Biochemist: The target is a bacterial CopY family transcriptional repressor: MKGIRFRPEQQGLRAALFDLEADIMEVVWAQGWQEFAVADVQRVLEREREIAYTTVMTTLGRLHDKGLLDRVRDGRRYLYRPRMSRAAFTETMARELLGSLSGLGHEQALALLVDQVAESDAEELRKLEALIRKRKRELQR

The starting design is a 93-residue minibinder: SIKKFRKKLVKELEKQLKEVRKLRKEAIANKQKRILKIVEKVIKVALEALEAAENGKGSKEKLKKIAHIIKQIKYLLKFISGDIKEEREKRKQ

The predicted pose of the binder on its target:
């Protein structure tokens, strides 16, 4: 099984499509479905917004391609199954989010290394937090 | 303008920090060590992204990357909130 990659520039993800992907996964996990169809997802989403069947279908296909869903053929349609729990996904997202610091530049790559040191010391995290808030206040003067 | 865009990103990062600190308090109160570790990673990323935005030296490309990070944080916070609730319900059973 390939890992989950959330790199918008490389995967062509747009804000709207990422929003819908996240909404669909939350629906799947909240409903507790072990197996579901496009119509099941559409029905839940339609409680709060208009959304076309084909939009849900395409988004589920993308989630499958990203490794978040398995699918099996059921005649002329697919049935989908979540590959991972919300807990496993949040851990994966957090790891990839932390890795995205290297894309911001040298200082942020060093901050990733500092995070490994500060993981055993929540006091250092609070100190960094306070320092940034103080600097923000100074810059706003 | 780039200056206006930077200020918008700073405001949004501060908003997300406020939200993730609420989740941190909840995870601590619930003694959810796994979730707390996830929350602490989010706080670290938000703080570093905030510093990068406030330095004033970021290119338009860097600011776009910060905007993407903010969106990732926003969705991760929703999933973390779901995790907190789900673990609480499992403890009641």
């Amino acid at each position: 099984m390939k890992g989950i990659r959330f790199r918008p520039e490389q995967q062509g993800l747009r804000a709207a499509l990422f929003d819908l992907e996240a909404d669909i996964m939350e629906v799947v996990w909240a409903q507790g479905w072990q197996e579901f169809a496009v119509a099941d997802v559409q029905r839940v989403l339609e409680r709060e917004r208009e959304i076309a069947y084909t939009t849900v279908m395409t988004t589920l296909g993308r989630l499958h391609d990203k490794g978040l869903l398995d699918r099996v053929r059921d005649g002329r349609r697919y049935l989908y199954r979540p590959r991972m729990s919300r807990a496993a996904f949040t851990e994966t997202m957090a790891r990839e989010l932390l890795g995205s610091l290297s894309g911001l530049g040298h200082e942020q790559a060093l901050a990733l290394l500092v995070d490994q040191v500060a993981e055993s010391d929540a006091e250092e995290l609070r100190k960094l937090e306070a320092l940034i808030r103080k600097r923000k206040r100074e810059l706003q003067r | 303008s780039i200056k206006k865009f930077r200020k918008k990103l700073v405001k949004e990062l501060e908003k997300q920090l406020k939200e993730v600190r609420k989740l941190r308090k909840e995870a601590i109160a619930n003694k959810q060590k796994r979730i707390l570790k996830i929350v602490e990673k989010v706080i670290k990323v938000a703080l570093e992204a905030l510093e990068a935005a406030e330095n004033g030296k970021g290119s338009k490309e860097k600011l776009k990357k910060i905007a993407h990070i903010i969106k990732q944080i926003k969705y991760l916070l929703k999933f973390i909130s779901g995790d907190i609730k789900e673990e609480r319900e499992k403890r009641k059973q």

Where do they meet?

Structural biologist: The binder's second and third helices lie against a largely hydrophobic helical stretch of the target, including M93, L97, L101 and L104. The third also reaches target D19, A22, W29 and R86. Every structure and binding outcome here is predicted; nothing is measured.

Biochemist: What are the binder swaps K to L at position 44 and I to E at position 69 likely to do to binding?

Structural biologist: Likely nothing, so the start remains the running best. L44 keeps target L98 but loses A111 and D115, while E69 trades target S100 and L104 for L101. The binder shifts, and a new salt bridge from its K74 to target D19 may offset the losses.

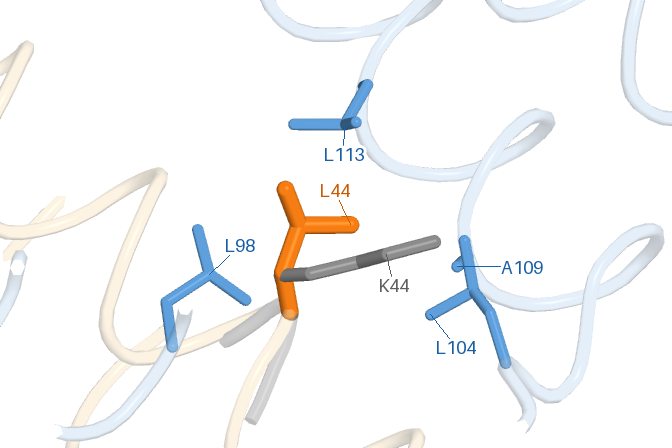
K to L at position 44, with the old side chain gray, the new one orange, and target L98, L104, A109 and L113 blue. The close-ups each come from a single predicted structure, whose polar contacts are dashed; the text follows the consensus of the predictions, so the two can differ.

Biochemist: What's the verdict on K to L at position 41?

Structural biologist: Indifferent: no real change in predicted binding. On the second helix, lysine only grazes target A94 and L98, whereas leucine rests against both and Q116. Binder V45 loses target L98, however, so packing may simply be redistributed.

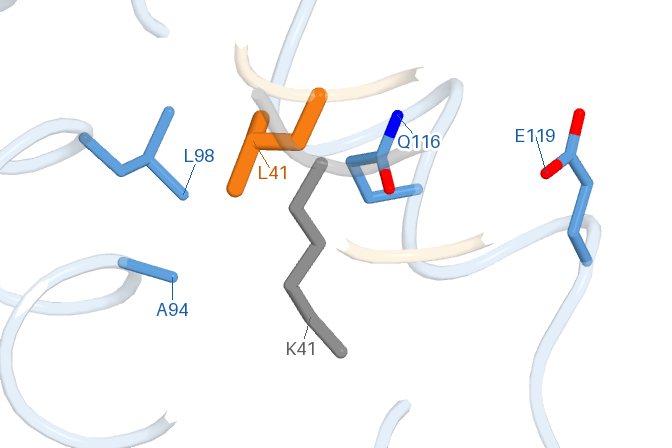
K to L at position 41, with target A94, L98, Q116 and E119.

Biochemist: Could A to I at position 49 give a tighter hold?

Structural biologist: Yes, a tighter predicted hold, and this mutant becomes the running best. Alanine scarcely reaches target L104 from the second helix; isoleucine meets both L104 and H106. The larger hydrophobic group plausibly fills spare room, though the binder also repositions, bringing its I38 onto target L98.

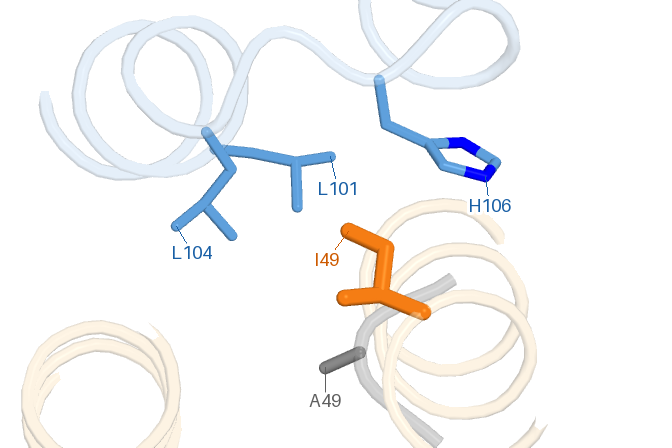
A to I at position 49, with target L101, L104 and H106.

Biochemist: Do V to A at position 42, K to M at position 62 and F to Y at position 79 strengthen binding?

Structural biologist: No, predicted binding gets weaker. A42 still meets target L97 and L101, and position 62 remains marginal. Y79, on the third helix, loses target E26 and M93. Its hydroxyl may suit that mostly nonpolar pocket poorly, but the smaller A42 could also be responsible.

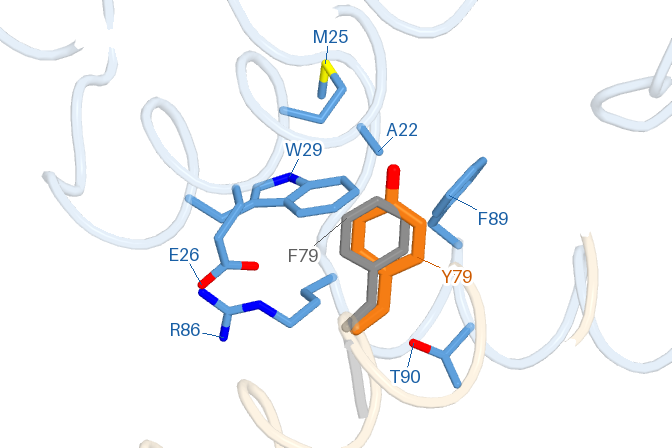
F to Y at position 79, with target A22, E26, W29 and F89.

Biochemist: Are K to F at position 37 and E to Q at position 86 deleterious?

Structural biologist: Yes, deleterious in the prediction, with a shifted pose. Neither residue at 37 engages the target consistently. Neutral Q86 gives up the salt bridge to target R86, making it the likelier cause.

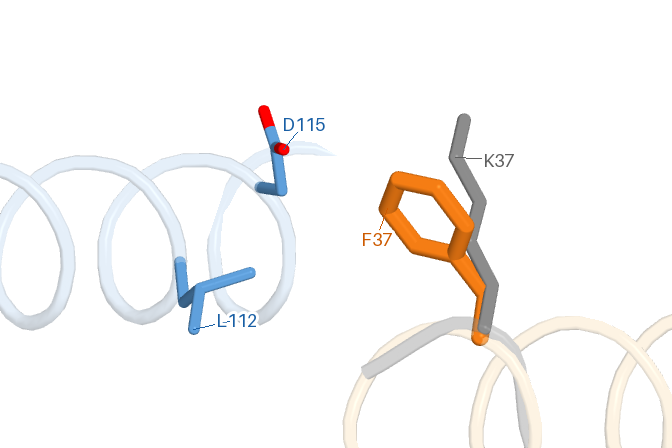
K to F at position 37, with target L112 and D115.

Biochemist: What happens with V to L at position 45 and E to A at position 48?

Structural biologist: Binding is expected to stay level. L45 keeps target L101 and exchanges Q108 for A109. Binder E48 only brushes target H106 and Q108, so trimming it probably sacrifices little.

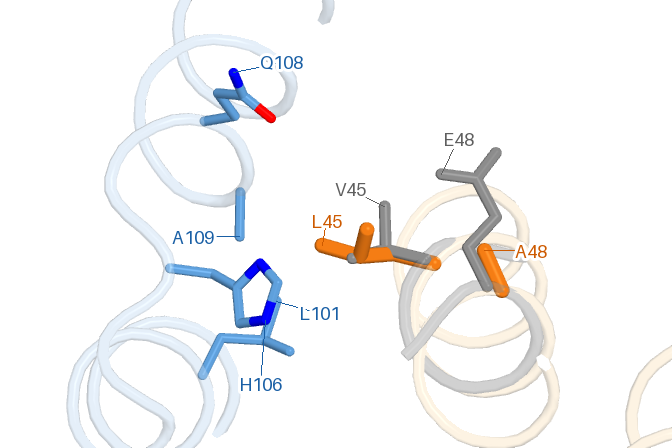
V to L at position 45 and E to A at position 48, with target L101, H106, Q108 and A109.

Biochemist: What are K to Q at position 31, K to E at position 64 and G to A at position 82 likely to do?

Structural biologist: They are predicted to enhance binding, and all join the running best. Where K31 merely leans on target E91, Q31 hydrogen-bonds to it and to the backbone of target A87. A82 replaces glycine's backbone hydrogen bond to target R86 with packing, and may steady the third helix. Position 64 stays off the interface. No single swap can take the credit.

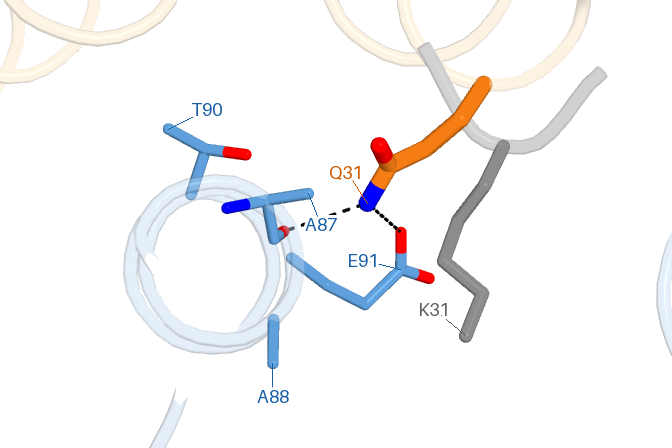
K to Q at position 31, with target A87, A88, T90 and E91.

Biochemist: What's the verdict on H to F at position 68?

Structural biologist: Indifferent: computed binding hardly changes, so the swap is not kept. Histidine skims target S100, while phenylalanine reaches nonpolar target L13 and A16. Nearby, binder Q72 moves its hydrogen bond from target S100 to the L17 backbone. New contacts need not bring a net gain.

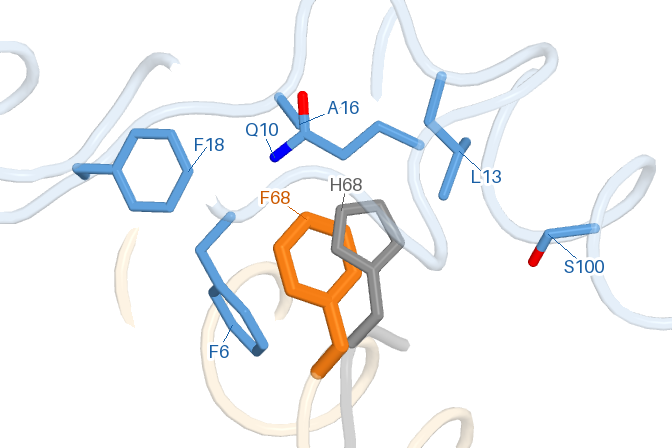
H to F at position 68, with target F6, L13, A16 and S100.

Biochemist: Could V to P at position 45 and F to M at position 79 tighten the hold?

Structural biologist: No, the modelled hold is looser. P45 still touches target L101, but proline may distort the second helix. M79 loses target A22 and R86 while gaining T90, and binder Y75 loses its hydrogen bond to target D19. Either swap could be at fault.

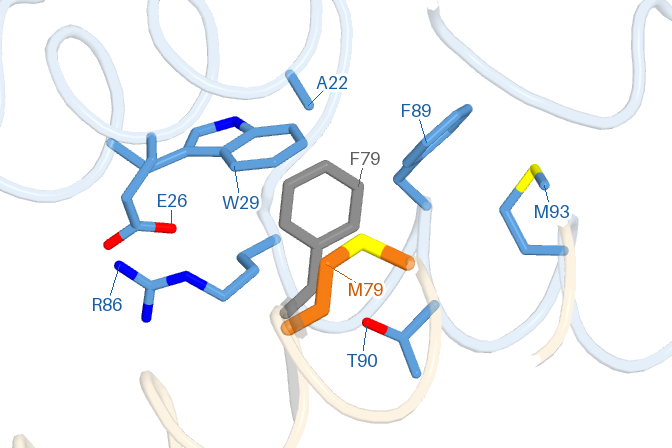
F to M at position 79, with target A22, W29, F89 and M93.

Biochemist: Do I to Y at position 69 and F to L at position 79 strengthen binding?

Structural biologist: No, predicted binding stays about the same, though the pose moves. Y69 retains target L97, S100 and L101. L79 loses target A22, W29 and M93, but keeps R86 and F89 and adds T90. A hydrophobic side chain without a ring apparently can serve here, at least alongside Y69.

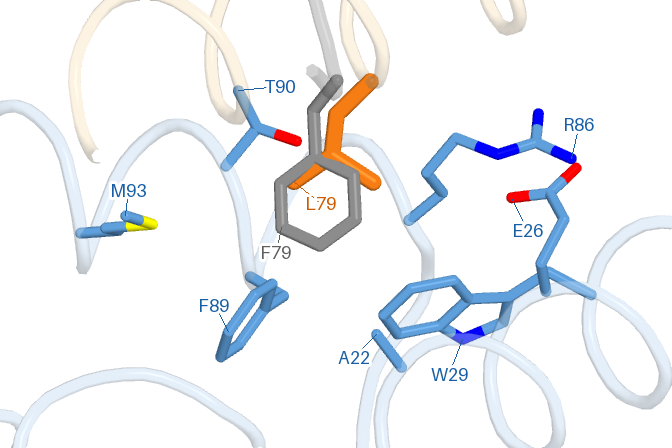
F to L at position 79, with target W29, R86, F89 and T90.

Biochemist: Is E to P at position 86 deleterious?

Structural biologist: Yes, it is predicted to be. The salt bridge to target R86 disappears, and binder A82 stops resting on that arginine. Proline may disturb the helix, but both mutants lacking binder E86 fare worse, suggesting that its charge matters.

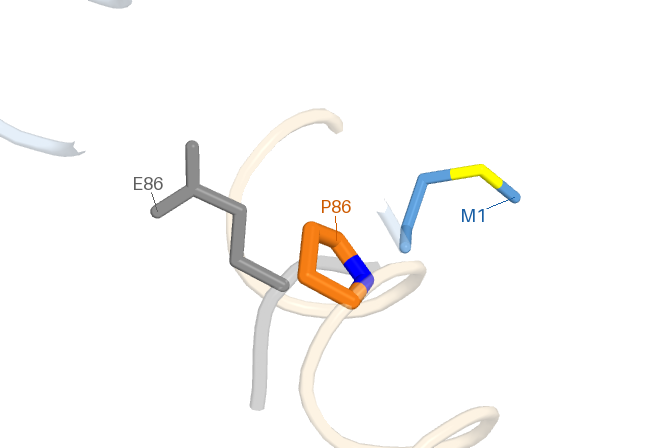
E to P at position 86, with target M1.

Biochemist: What happens when the binder carries F to Q at position 79?

Structural biologist: Predicted binding deteriorates sharply. Glutamine keeps only target R86, losing A22, W29, F89 and M93. This swap stands alone, so it is the clearest sign that the pocket needs a hydrophobic occupant.

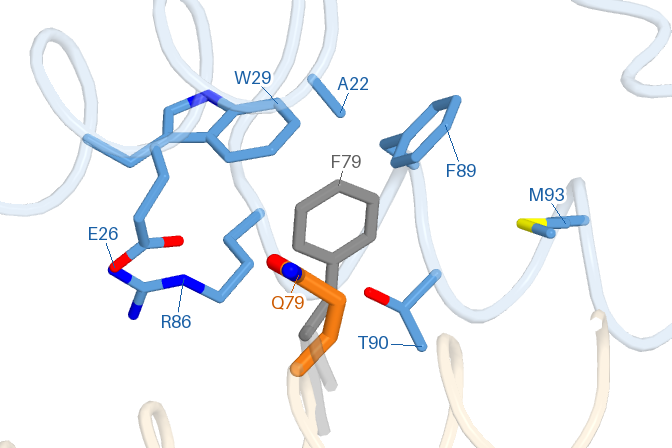
F to Q at position 79, with target A22, W29, R86, F89 and M93.

Biochemist: What are V to F at position 39 and H to F at position 68 likely to do?

Structural biologist: Enhance binding, by the prediction, and this mutant becomes the running best. V39 hardly reaches target L97, whereas F39 settles against target T90 and A94. The binder shifts, and its residue 68 goes from grazing target S100 to covering F6, P8, L13 and A16. Since F68 alone is neutral, F39 seems necessary for the gain, either by itself or in cooperation with F68.

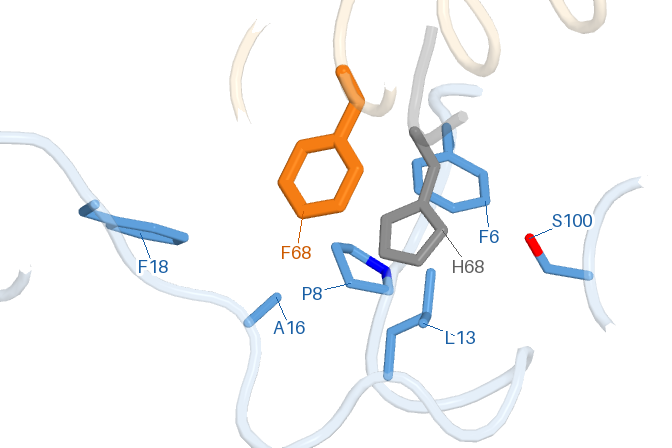
H to F at position 68, with target F6, P8, L13 and A16.

Biochemist: What's the verdict on E to Q at position 12 and L to M at position 76?

Structural biologist: Indifferent: no real change is expected. Position 12, on the first helix, makes no lasting contact either way. M76 covers target F89, T90 and M93 just as leucine does, as befits a similar hydrophobic side chain.

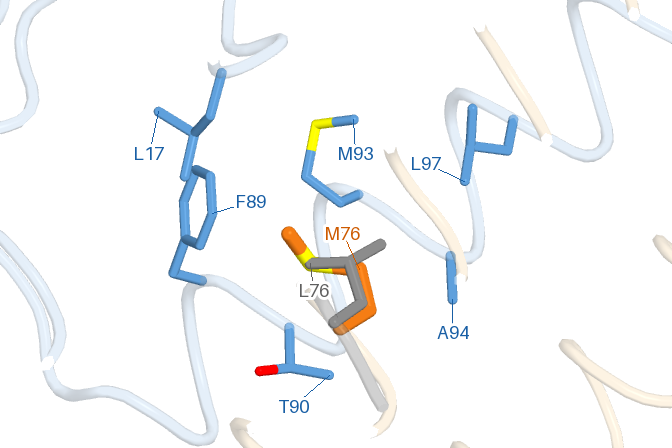
L to M at position 76, with target F89, T90 and M93.

Biochemist: Could I to L at position 2 and V to L at position 45 give a tighter hold?

Structural biologist: No, the computed hold stays similar. Position 2 remains outside the interface. L45 keeps target L101 and adds S102, suggesting again that valine already supplies enough hydrophobic bulk.

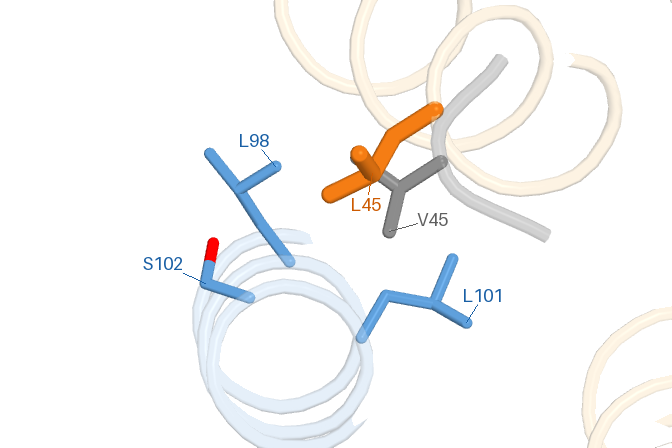
V to L at position 45, with target L98, L101 and S102.

Biochemist: Do Q to D at position 31, F to I at position 39 and V to W at position 42 strengthen binding?

Structural biologist: No, modelled binding weakens. D31 loses target A87 and the hydrogen bond to E91, whose negative charge may repel it. I39 gives up target T90 and A94. W42 keeps target L97 and L101 and hydrogen-bonds to S100, but loses L98, and binder I38 loses its packing too. The swaps' effects cannot be separated.

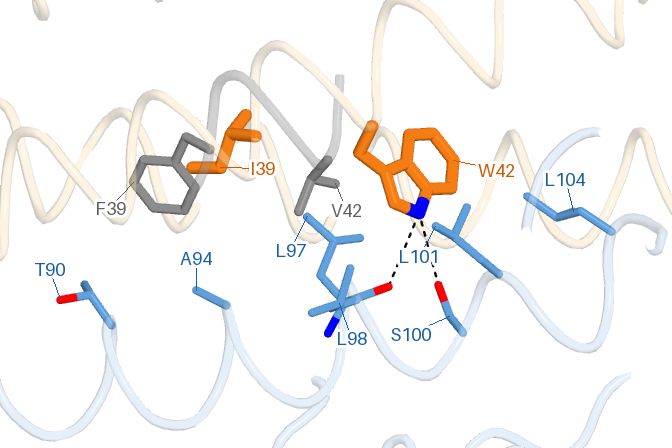
V to W at position 42 and F to I at position 39, with target T90, A94, L97, S100 and L101.

Biochemist: Which design is best overall?

Structural biologist: The one carrying Q31, F39, I49, E64, F68 and A82, predicted to bind far better than the start, with a confidently modelled interface: SIKKFRKKLVKELEKQLKEVRKLRKEAIANQQKRILKIFEKVIKVALEILEAAENGKGSKEKLEKIAFIIKQIKYLLKFISADIKEEREKRKQ

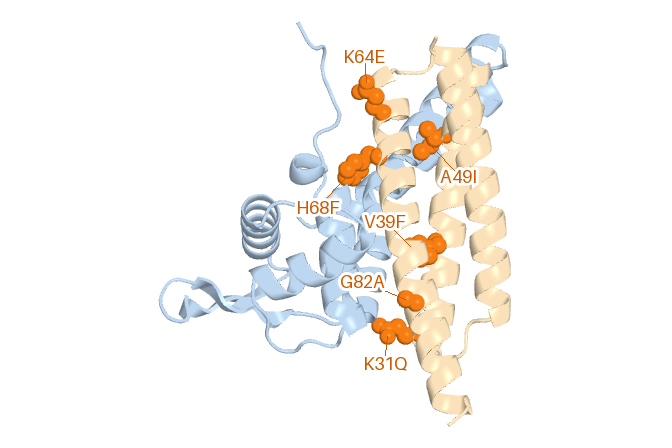
The final complex, with the target pale blue, the binder pale orange, and side chains that differ from the start as orange spheres.

Biochemist: So what does this target want from a binder?

Structural biologist: The predictions favor a broad hydrophobic face with polar anchors. On the third helix, that means F79 in the pocket of target A22, W29 and F89, leucine or methionine at 76, and acidic E86 against target R86. On the second, it means valine or leucine at 45 against target L101, and isoleucine rather than alanine at 49 by target L104.

They also favor pairing F39, on target T90 and A94, with F68, on the patch around target L13. Q31 hydrogen-bonding to target E91 looks useful, though its evidence comes from combined swaps. Above all, they argue against a polar replacement at 79, then against losing the charge at 86 or putting proline in the contact helices.